Student: The target is the histidine utilization repressor from Alphaproteobacteria: MEHSRKQVAPLYQKIKDHILNKIASGAWQPAERVPSENELVKEFDVSRMTTNRALKELTSEGYLVRVAGVGTFVADLHAQSHPLEIHNIAEEIRGRGHQHSAQVLSLDQLPATDSVAAQLNMAIGEPVFHSVILHLEQHIPIQIEDRFVNAAVAPDYGAQDFTCITPYDYLMRIAPLQKAEHVVKAILPKADVRDALQMTADEPCLLIKRRTWTRGKVASSAMLYHPGSRYELSGRFRP

The starting minibinder is: QEPRYRFTVRFPGDDFELLLRFLREPHRAFSDDDDDDGDFIARVSPEPDDDGEPAFVVTFVLTRRQFRKLLRLLASQ

Modelled complex:
């Protein structure tokens, strides 16, 4: 009689899971220094080769950034993408010392259409969540967030109260973000977006199309609409 | 307080990458004199162009020293 093979997590995987849990819980923030190889060797009582493998894998996967001679840091997707800062709207508003609020216009679960399946790199007909949220700064509309989420990545997304937590904050807590892509456009919005954002007829919209990955999968695809008269991207760059 | 100078550049609303290349390239010319000018602040908003098409408008708010550096760079062309 042959015994079934035992599946035992390799030691480097335990270290990876520890780091990913610290990132997902918010205990380690973007750009924060993570323990050195030496500190991890001591903490886990494992070889330097084991810790080096864990750190190298997380770095190649986009969760960490190594700076030679300085240390290893949690990846900061905003700092790596471009010199202009693209933050989550609630962070931007609170960073200005202003009040953020949100109105959930819709939140549904549906099968992925051809277009949504392509955006999320998933099979047509598989379950997705679709949320449309109006974000307000000092009670003035500032962003419509039109987001599709892979239900396999976030099965409880539809049960969340997005007036209390943003979709980004929720997704970050359940699965650490690995990578983000942005496409930024200036557009003339459709009437429903214009009306919801209380925009004038000739006012352009700043559109940010954001796709995010976790654990090798596209977690969400969002269209973020901003009134051009009330929103701007800004950033510092060294001349 | 020193007066602030504005420098404005327009980019097509469907070509954010061109805008990003512009923001990355000018810093090279300025960085040759790296003593005490501080970082430039760039703000990007959408506005209609002369034809009514959506465009990115990039605004730099510059100190006098930064503005003089920019003028010298442009004149060296």
């Amino acid at each position: 009689m042959e015994h079934s093979r035992k599946q035992v997590a390799p030691l480097y995987q335990k270290i990876k899971d520890h780091i990913l849990n610290k990132i997902a819980s918010g205990a380690w923030q973007p750009a924060e220094r993570v323990p050195s190889e030496n500190e991890l060797v001591k903490e886990f009582d494992v070889s330097r080769m084991t810790t080096n493998r864990a750190l190298k894998e997380l770095t190649s996967e986009g969760y960490l950034v190594r700076v030679a001679g300085v240390g290893t840091f949690v990846a900061d997707l905003h700092a790596q993408s471009h010199p202009l800062e693209i933050h989550n709207i609630a962070e931007e508003i609170r960073g200005r010392g202003h009040q953020h609020s949100a109105q959930v216009l819709s939140l549904d679960q549906l099968p992925a259409t051809d277009s949504v399946a392509a955006q999320l790199n998933m099979a047509i007909g598989e379950p997705v969540f679709h949320s449309v949220i109006l974000h307000l700064e000092q009670h003035i509309p500032i962003q419509i967030e039109d987001r599709f989420v892979n239900a396999a990545v976030a099965p409880d997304y539809g049960a969340q109260d997005f007036t209390c937590i943003t979709p980004y904050d929720y997704l970050m807590r359940i699965a650490p973000l690995q990578k983000a892509e942005h496409v930024v456009k200036a557009i003339l919005p459709k009437a429903d977006v214009r009306d919801a954002l209380q925009m004038t007829a000739d006012e352009p919209c700043l559109l940010i199309k954001r796709r995010t990955w976790t654990r090798g999968k596209v977690a969400s695809s969002a269209m973020l609409y901003h009134p051009g008269s009330r929103y701007e991207l800004s950033g510092r760059f060294r001349p | 307080q020193e007066p602030r100078y504005r420098f404005t550049v327009r980019f097509p609303g469907d070509d954010f990458e061109l805008l990003l290349r512009f923001l990355r390239e000018p810093h090279r010319a300025f960085s040759d004199d790296d003593d005490d000018d501080g970082d430039f602040i760039a703000r990007v908003s959408p506005e209609p162009d002369d034809d009514g098409e959506p465009a990115f408008v990039v605004t730099f708010v510059l100190t006098r020293r930064q503005f003089r550096k920019l003028l010298r760079l442009l004149a060296s062309q």

Tutor: Every structure and binding outcome here is predicted, not measured.

Student: How does the binder's His27→Gln variant stack up against the starting design?

Tutor: Roughly level in predicted binding, so His27 stays. On the binder's first helix, histidine rests against the target's Pro239, while glutamine meets its Phe237 instead. One contact seems to substitute for the other.

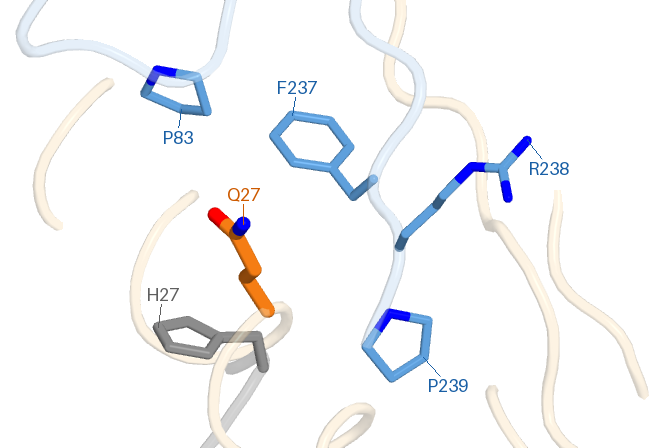
His27→Gln near the target's Phe237 and Pro239, with the old side chain gray, the new one orange and target residues blue. Here and below, any dashes link polar atoms that lie close in one sampled model; the discussion ignores those that don't recur across predictions.

Student: How does Pro46→Ala alter the interaction?

Tutor: The predicted interaction is enhanced, and this becomes the running best. In the binder's second strand, proline touches the target's Ala186, Pro204, Cys205, Leu206 and Gly228. Alanine keeps only Ala186 and Leu206, but the binder's Phe16, Asp37 and Phe56 gain contacts. Proline constrains the backbone, so removing it may let the strand settle more comfortably.

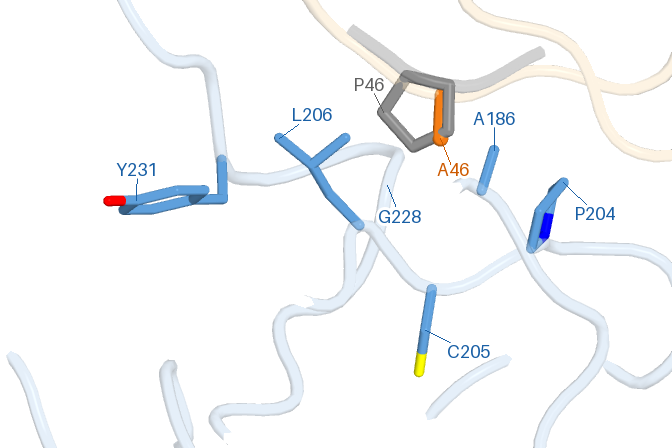
Pro46→Ala beside the target's Ala186, Pro204 and Leu206.

Student: What is the expected effect of Leu23→Lys?

Tutor: It is expected to diminish binding greatly, so Leu23 stays. This first-helix leucine lies against the target's Pro83 and Leu84. With lysine, the binder cannot be placed reliably, perhaps because that nonpolar patch offers nothing to offset a charge.

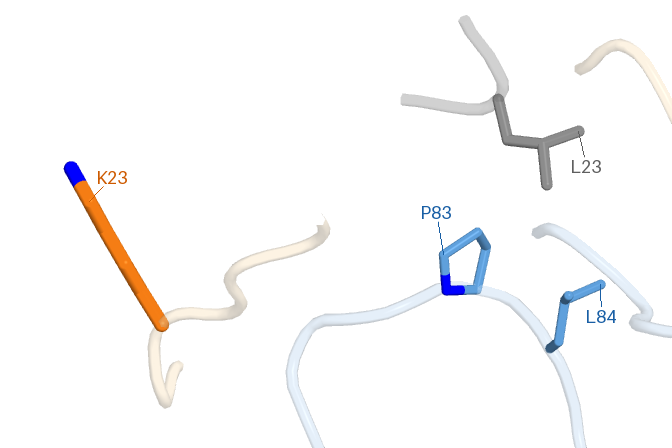
Leu23→Lys, overlaid on the earlier design's pose, by the target's Pro83 and Leu84.

Student: Does Phe40→Tyr make this a weaker binder?

Tutor: Not weaker, just about equivalent in the prediction, and Phe40 remains. Either second-strand residue touches the target's Phe237 and forms a backbone hydrogen bond with it. The added hydroxyl apparently contributes little.

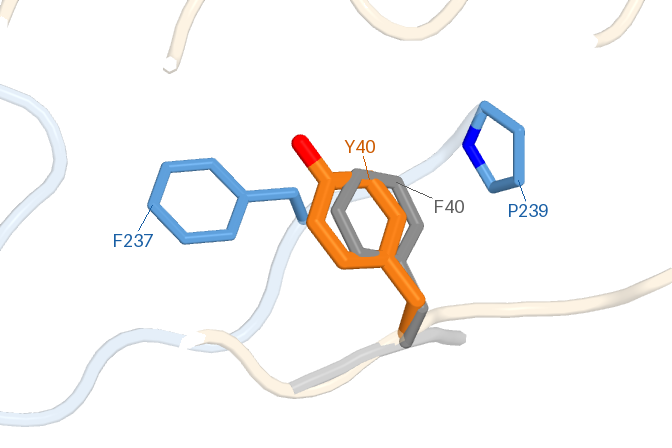
Phe40→Tyr next to the target's Phe237 and Pro239.

Student: How do Phe16→Trp, His27→Leu, Ser31→Pro and Ala46→Gln together compare with the running best?

Tutor: Far behind it in predicted binding, and none is kept. Beforehand, the binder's Phe16 meets the target's Val183 and Val184, His27 its Phe237 and Arg238, Ser31 its Pro239, and Ala46 its Ala186 and Leu206. Afterwards, no dependable arrangement emerges. Proline could disrupt the helix, or the larger side chains could crowd the interface, but no single change can be blamed.

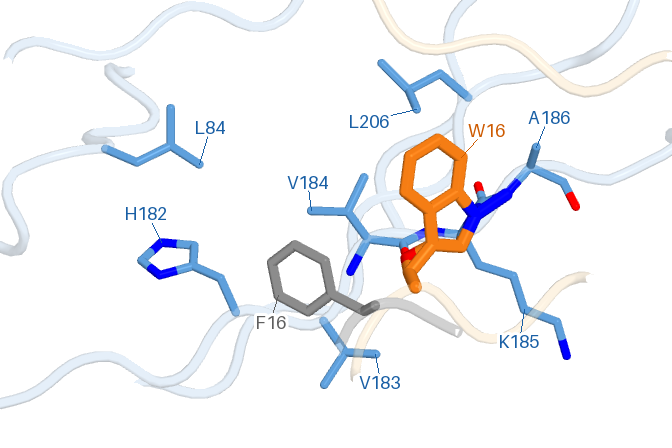
Phe16→Trp near the target's Leu84, Val183 and Val184.

Student: What do Ser31→Ala, Ala42→Val, Ser45→Arg and Ala55→Val do to the interaction?

Tutor: They enhance it in the model, and all four carry forward. In the binder's second strand, Arg45 lies against the target's Glu232, which serine only grazed, while Val42 preserves alanine's backbone hydrogen bond to the target's Gly235 and contact with its Phe237. The binder's Ala31 eases away from the target's Pro239, and position 55 still only skims its Ala186. Arginine complements glutamate's charge and valine suits strands, though the credit belongs to the group.

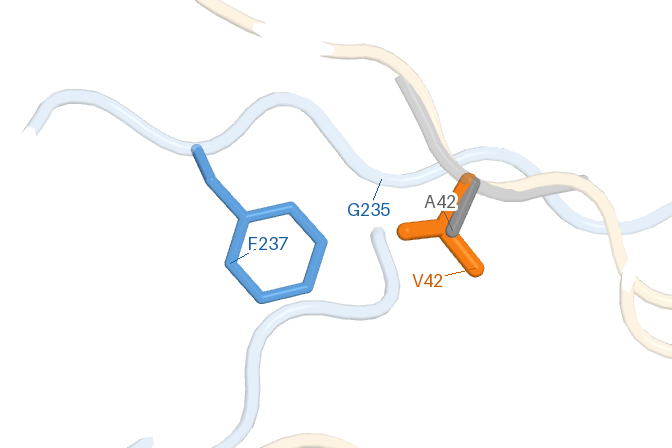
Ala42→Val alongside the target's Gly235 and Phe237.

Student: What effect should Glu47→Phe have on binding?

Tutor: Essentially none is expected, so Glu47 stays. Both side chains, in the second strand, merely brush the target's Pro204. An aromatic ring probably gains little with so little surface in reach.

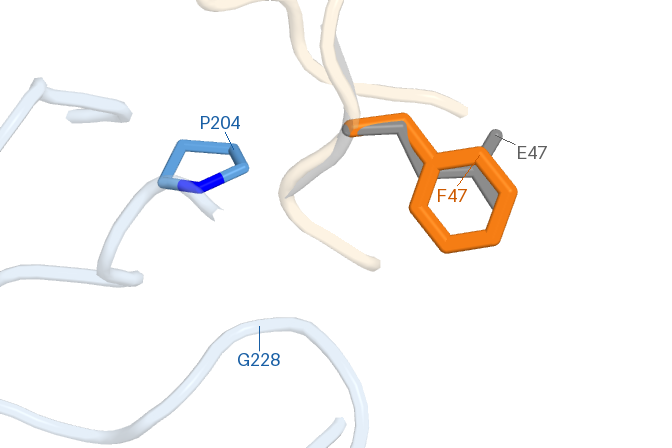
Glu47→Phe near the target's Pro204 and Gly228.

Student: Do Asp39→Trp and Val44→Trp together weaken binding?

Tutor: Yes, the binder is predicted to be much weaker, and both are dropped. Its loop residue Asp39 forms a salt bridge with the target's Arg236 and touches Phe237 and Arg238. Its Val44 meets the target's Leu84 and makes a backbone hydrogen bond to Leu233. The variant has no trustworthy docking position. Lost charge pairing, excess bulk along the strand, or both could be responsible.

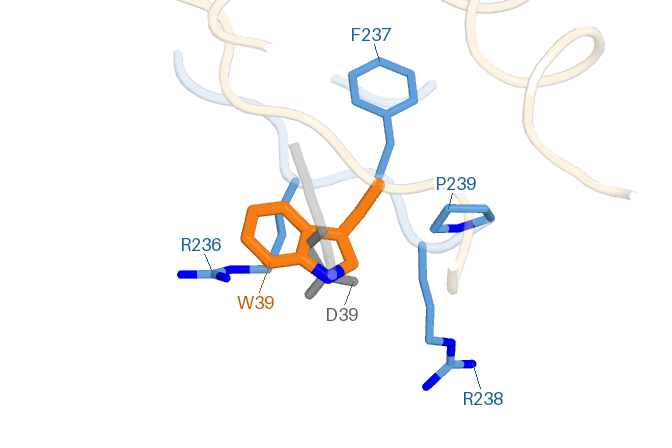
Asp39→Trp, superimposed on the earlier design's pose, by the target's Arg236, Phe237 and Arg238.

Student: How does Phe16→Tyr stack up against the running best?

Tutor: Ahead of it in predicted binding, so Tyr16 is adopted. Both rings sit against the target's Leu84, Val183 and Val184, so those contacts don't explain the gain. Further along the binder's first helix, Phe22 reaches the target's Phe237 and Leu23 gains a backbone hydrogen bond to its Arg238. The helix may be seated better.

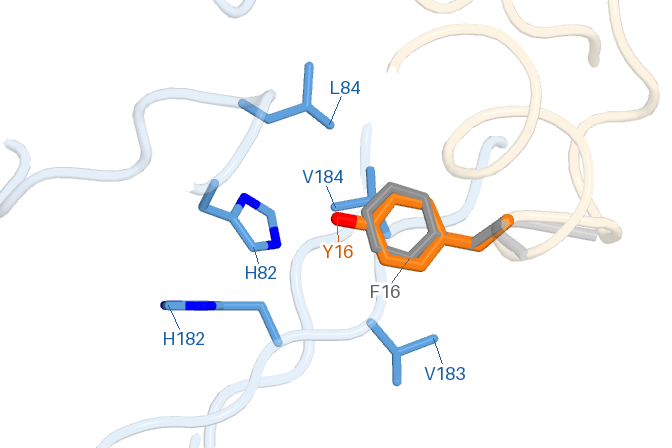
Phe16→Tyr against the target's Leu84, Val183 and Val184.

Student: How does Leu23→Met alter the interaction?

Tutor: The predicted interaction is diminished, and leucine is retained. Methionine still touches the target's Pro83 and Leu84, but loses Phe237 and the backbone bond to Arg238. The binder's Phe22 and Leu70 also lose touch with the target's Phe237. Being nonpolar is apparently not enough here, and leucine's branched shape may matter.

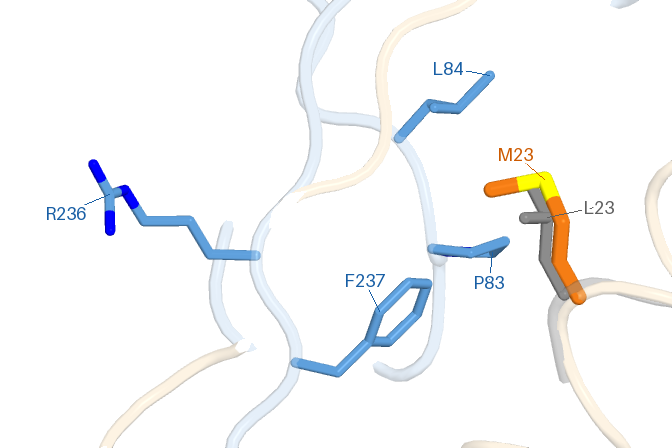
Leu23→Met among the target's Pro83, Leu84 and Phe237.

Student: What is the expected effect of Asp39→Ala?

Tutor: It is expected to diminish binding, so Asp39 stays. Aspartate lies against the target's Arg236, whereas alanine touches Arg238, and the binder's Leu23 loses its backbone bond. Although the running best shows no salt bridge here, a negative charge plausibly suits these neighboring arginines.

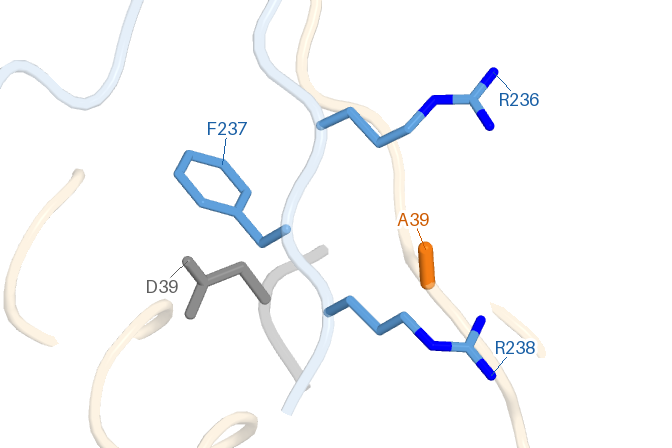
Asp39→Ala, with the old binder laid onto the new pose, near the target's Arg236 and Arg238.

Student: Is the binder weaker with Tyr16→Trp, Leu23→His, Phe40→His and Glu47→Asp?

Tutor: Yes, far weaker by prediction, and all four are discarded. The binder's Trp16 keeps tyrosine's partners, and Asp47 remains at the fringe of the target's Pro204. His40 holds on to the target's Phe237 but loses Pro239, while His23 loses the target's Leu84 and the bond to Arg238. The earlier rounds make position 23 a suspect, but this one cannot isolate it.

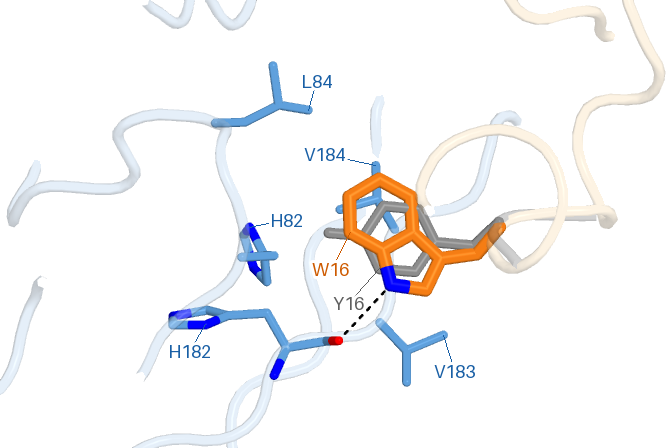
Tyr16→Trp beside the target's Leu84, Val183 and Val184.

Student: How does Phe40→Ala compare with the running best?

Tutor: Roughly level in predicted binding, so Phe40 stays. Alanine gives up the target's Pro239 but still touches Phe237 and keeps the backbone hydrogen bond to it. The binder's Phe30 and Val42 gain contact with that target ring as Phe22 and Leu23 lose it. Since tyrosine is also tolerated, position 40 seems to contribute mainly through its backbone.

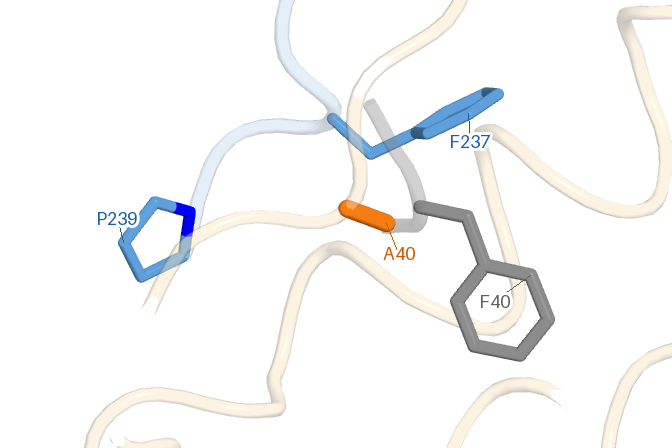
Phe40→Ala by the target's Phe237 and Pro239.

Student: What do Leu23→Tyr and Phe56→Asp do to the interaction?

Tutor: The predicted interaction is sharply diminished, and neither is kept. The binder's Leu23 normally nestles among the target's Pro83, Leu84 and Phe237, while its third-strand Phe56 covers the target's Val184, Lys185 and Ala186. With both replaced, the model finds no convincing fit. Tyrosine may be too bulky, and aspartate puts a charge on a largely nonpolar surface, so either could contribute.

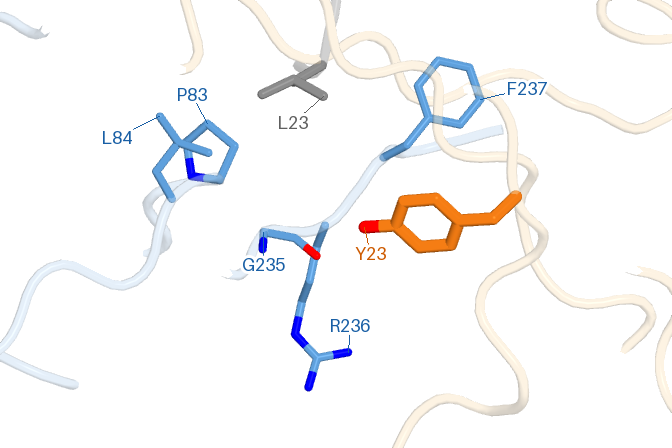
Leu23→Tyr, placed on the earlier design's pose, near the target's Pro83, Leu84 and Phe237.

Student: What effect should Val44→Ile and Phe56→Leu have?

Tutor: They are expected to enhance binding, and both join the running best. The binder's Ile44 keeps the backbone bond to the target's Leu233 and adds contact with that residue and Leu206. Its Leu56 covers the target's Val184, Lys185 and Ala186, as phenylalanine did. A slightly longer side chain alongside a smaller one may fit this surface more snugly, though their effects can't be separated.

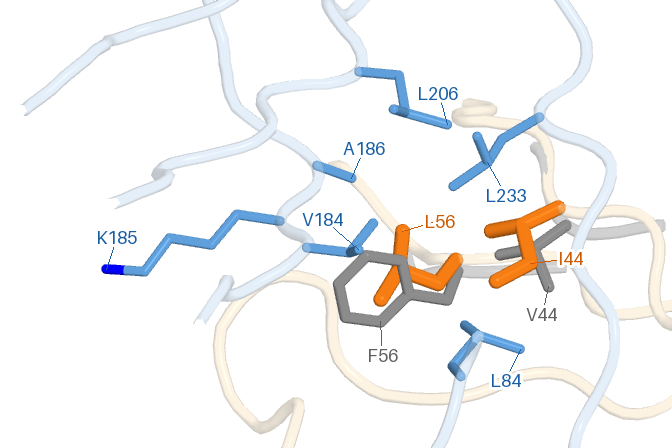
Val44→Ile and Phe56→Leu facing the target's Val184, Ala186, Leu206 and Leu233.

Student: Do Glu47→Lys and Pro48→Leu make it a weaker binder?

Tutor: Not weaker, just about equivalent as predicted, so neither is adopted. Lysine, like glutamate, hardly reaches the target's Pro204, and leucine rests on it as proline does. This end of the binder's second strand appears tolerant.

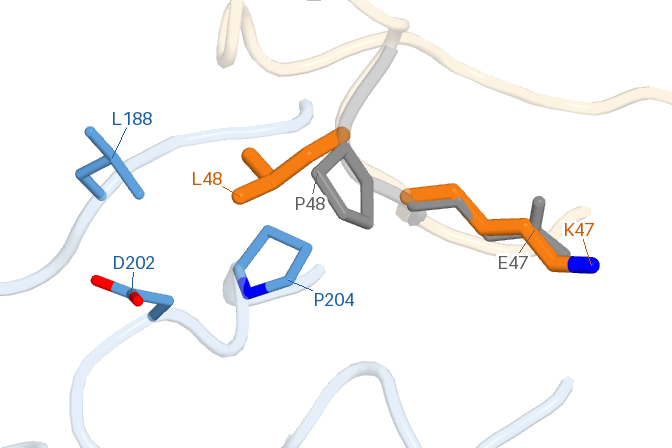
Pro48→Leu and Glu47→Lys near the target's Leu188 and Pro204.

Student: Which design is best overall?

Tutor: The one combining Phe16→Tyr, Ser31→Ala, Ala42→Val, Val44→Ile, Ser45→Arg, Pro46→Ala, Ala55→Val and Phe56→Leu. It is predicted to bind far better than the start, with a confidently modelled interface.

Its sequence is: QEPRYRFTVRFPGDDYELLLRFLREPHRAFADDDDDDGDFIVRIRAEPDDDGEPVLVVTFVLTRRQFRKLLRLLASQ

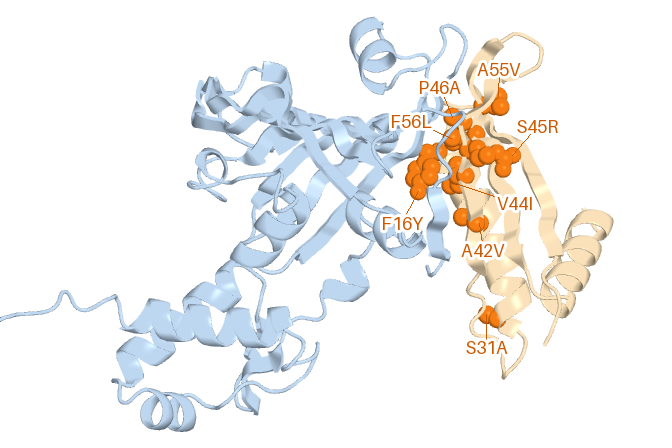
The whole final complex, with the target pale blue, the binder pale orange and side chains that differ from the start as orange spheres.

Student: What does this target want from a binder?

Tutor: The predictions favor a strand paired with the target's own, with binder positions 40, 42 and 44 making backbone hydrogen bonds to the target's Phe237, Gly235 and Leu233. The binder's Gly13 adds a backbone bond to the target's Ala186.

Around that framework, they favor fitted, mostly nonpolar side chains on the binder: Tyr16 against the target's Val183 and Val184, Leu23 by its Phe237, a small Ala46 by its Ala186 and Leu206, and the pairing of Ile44 and Leu56 over its Leu233, Leu206 and Val184. Charges should be complementary. In the final model, the binder's Asp39 forms salt bridges with the target's Arg236 and Arg238, and its Arg43 and Arg45 with the target's Glu232.

Binder positions 27, 40, 47 and 48 offer some freedom in side chain. The predictions argue against replacing Leu23, even with methionine, removing the charge at 39, or restoring proline at 46. Tryptophan at 16, 39 or 44 and aspartate at 56 also warrant caution, although they appear only in combinations that fare poorly.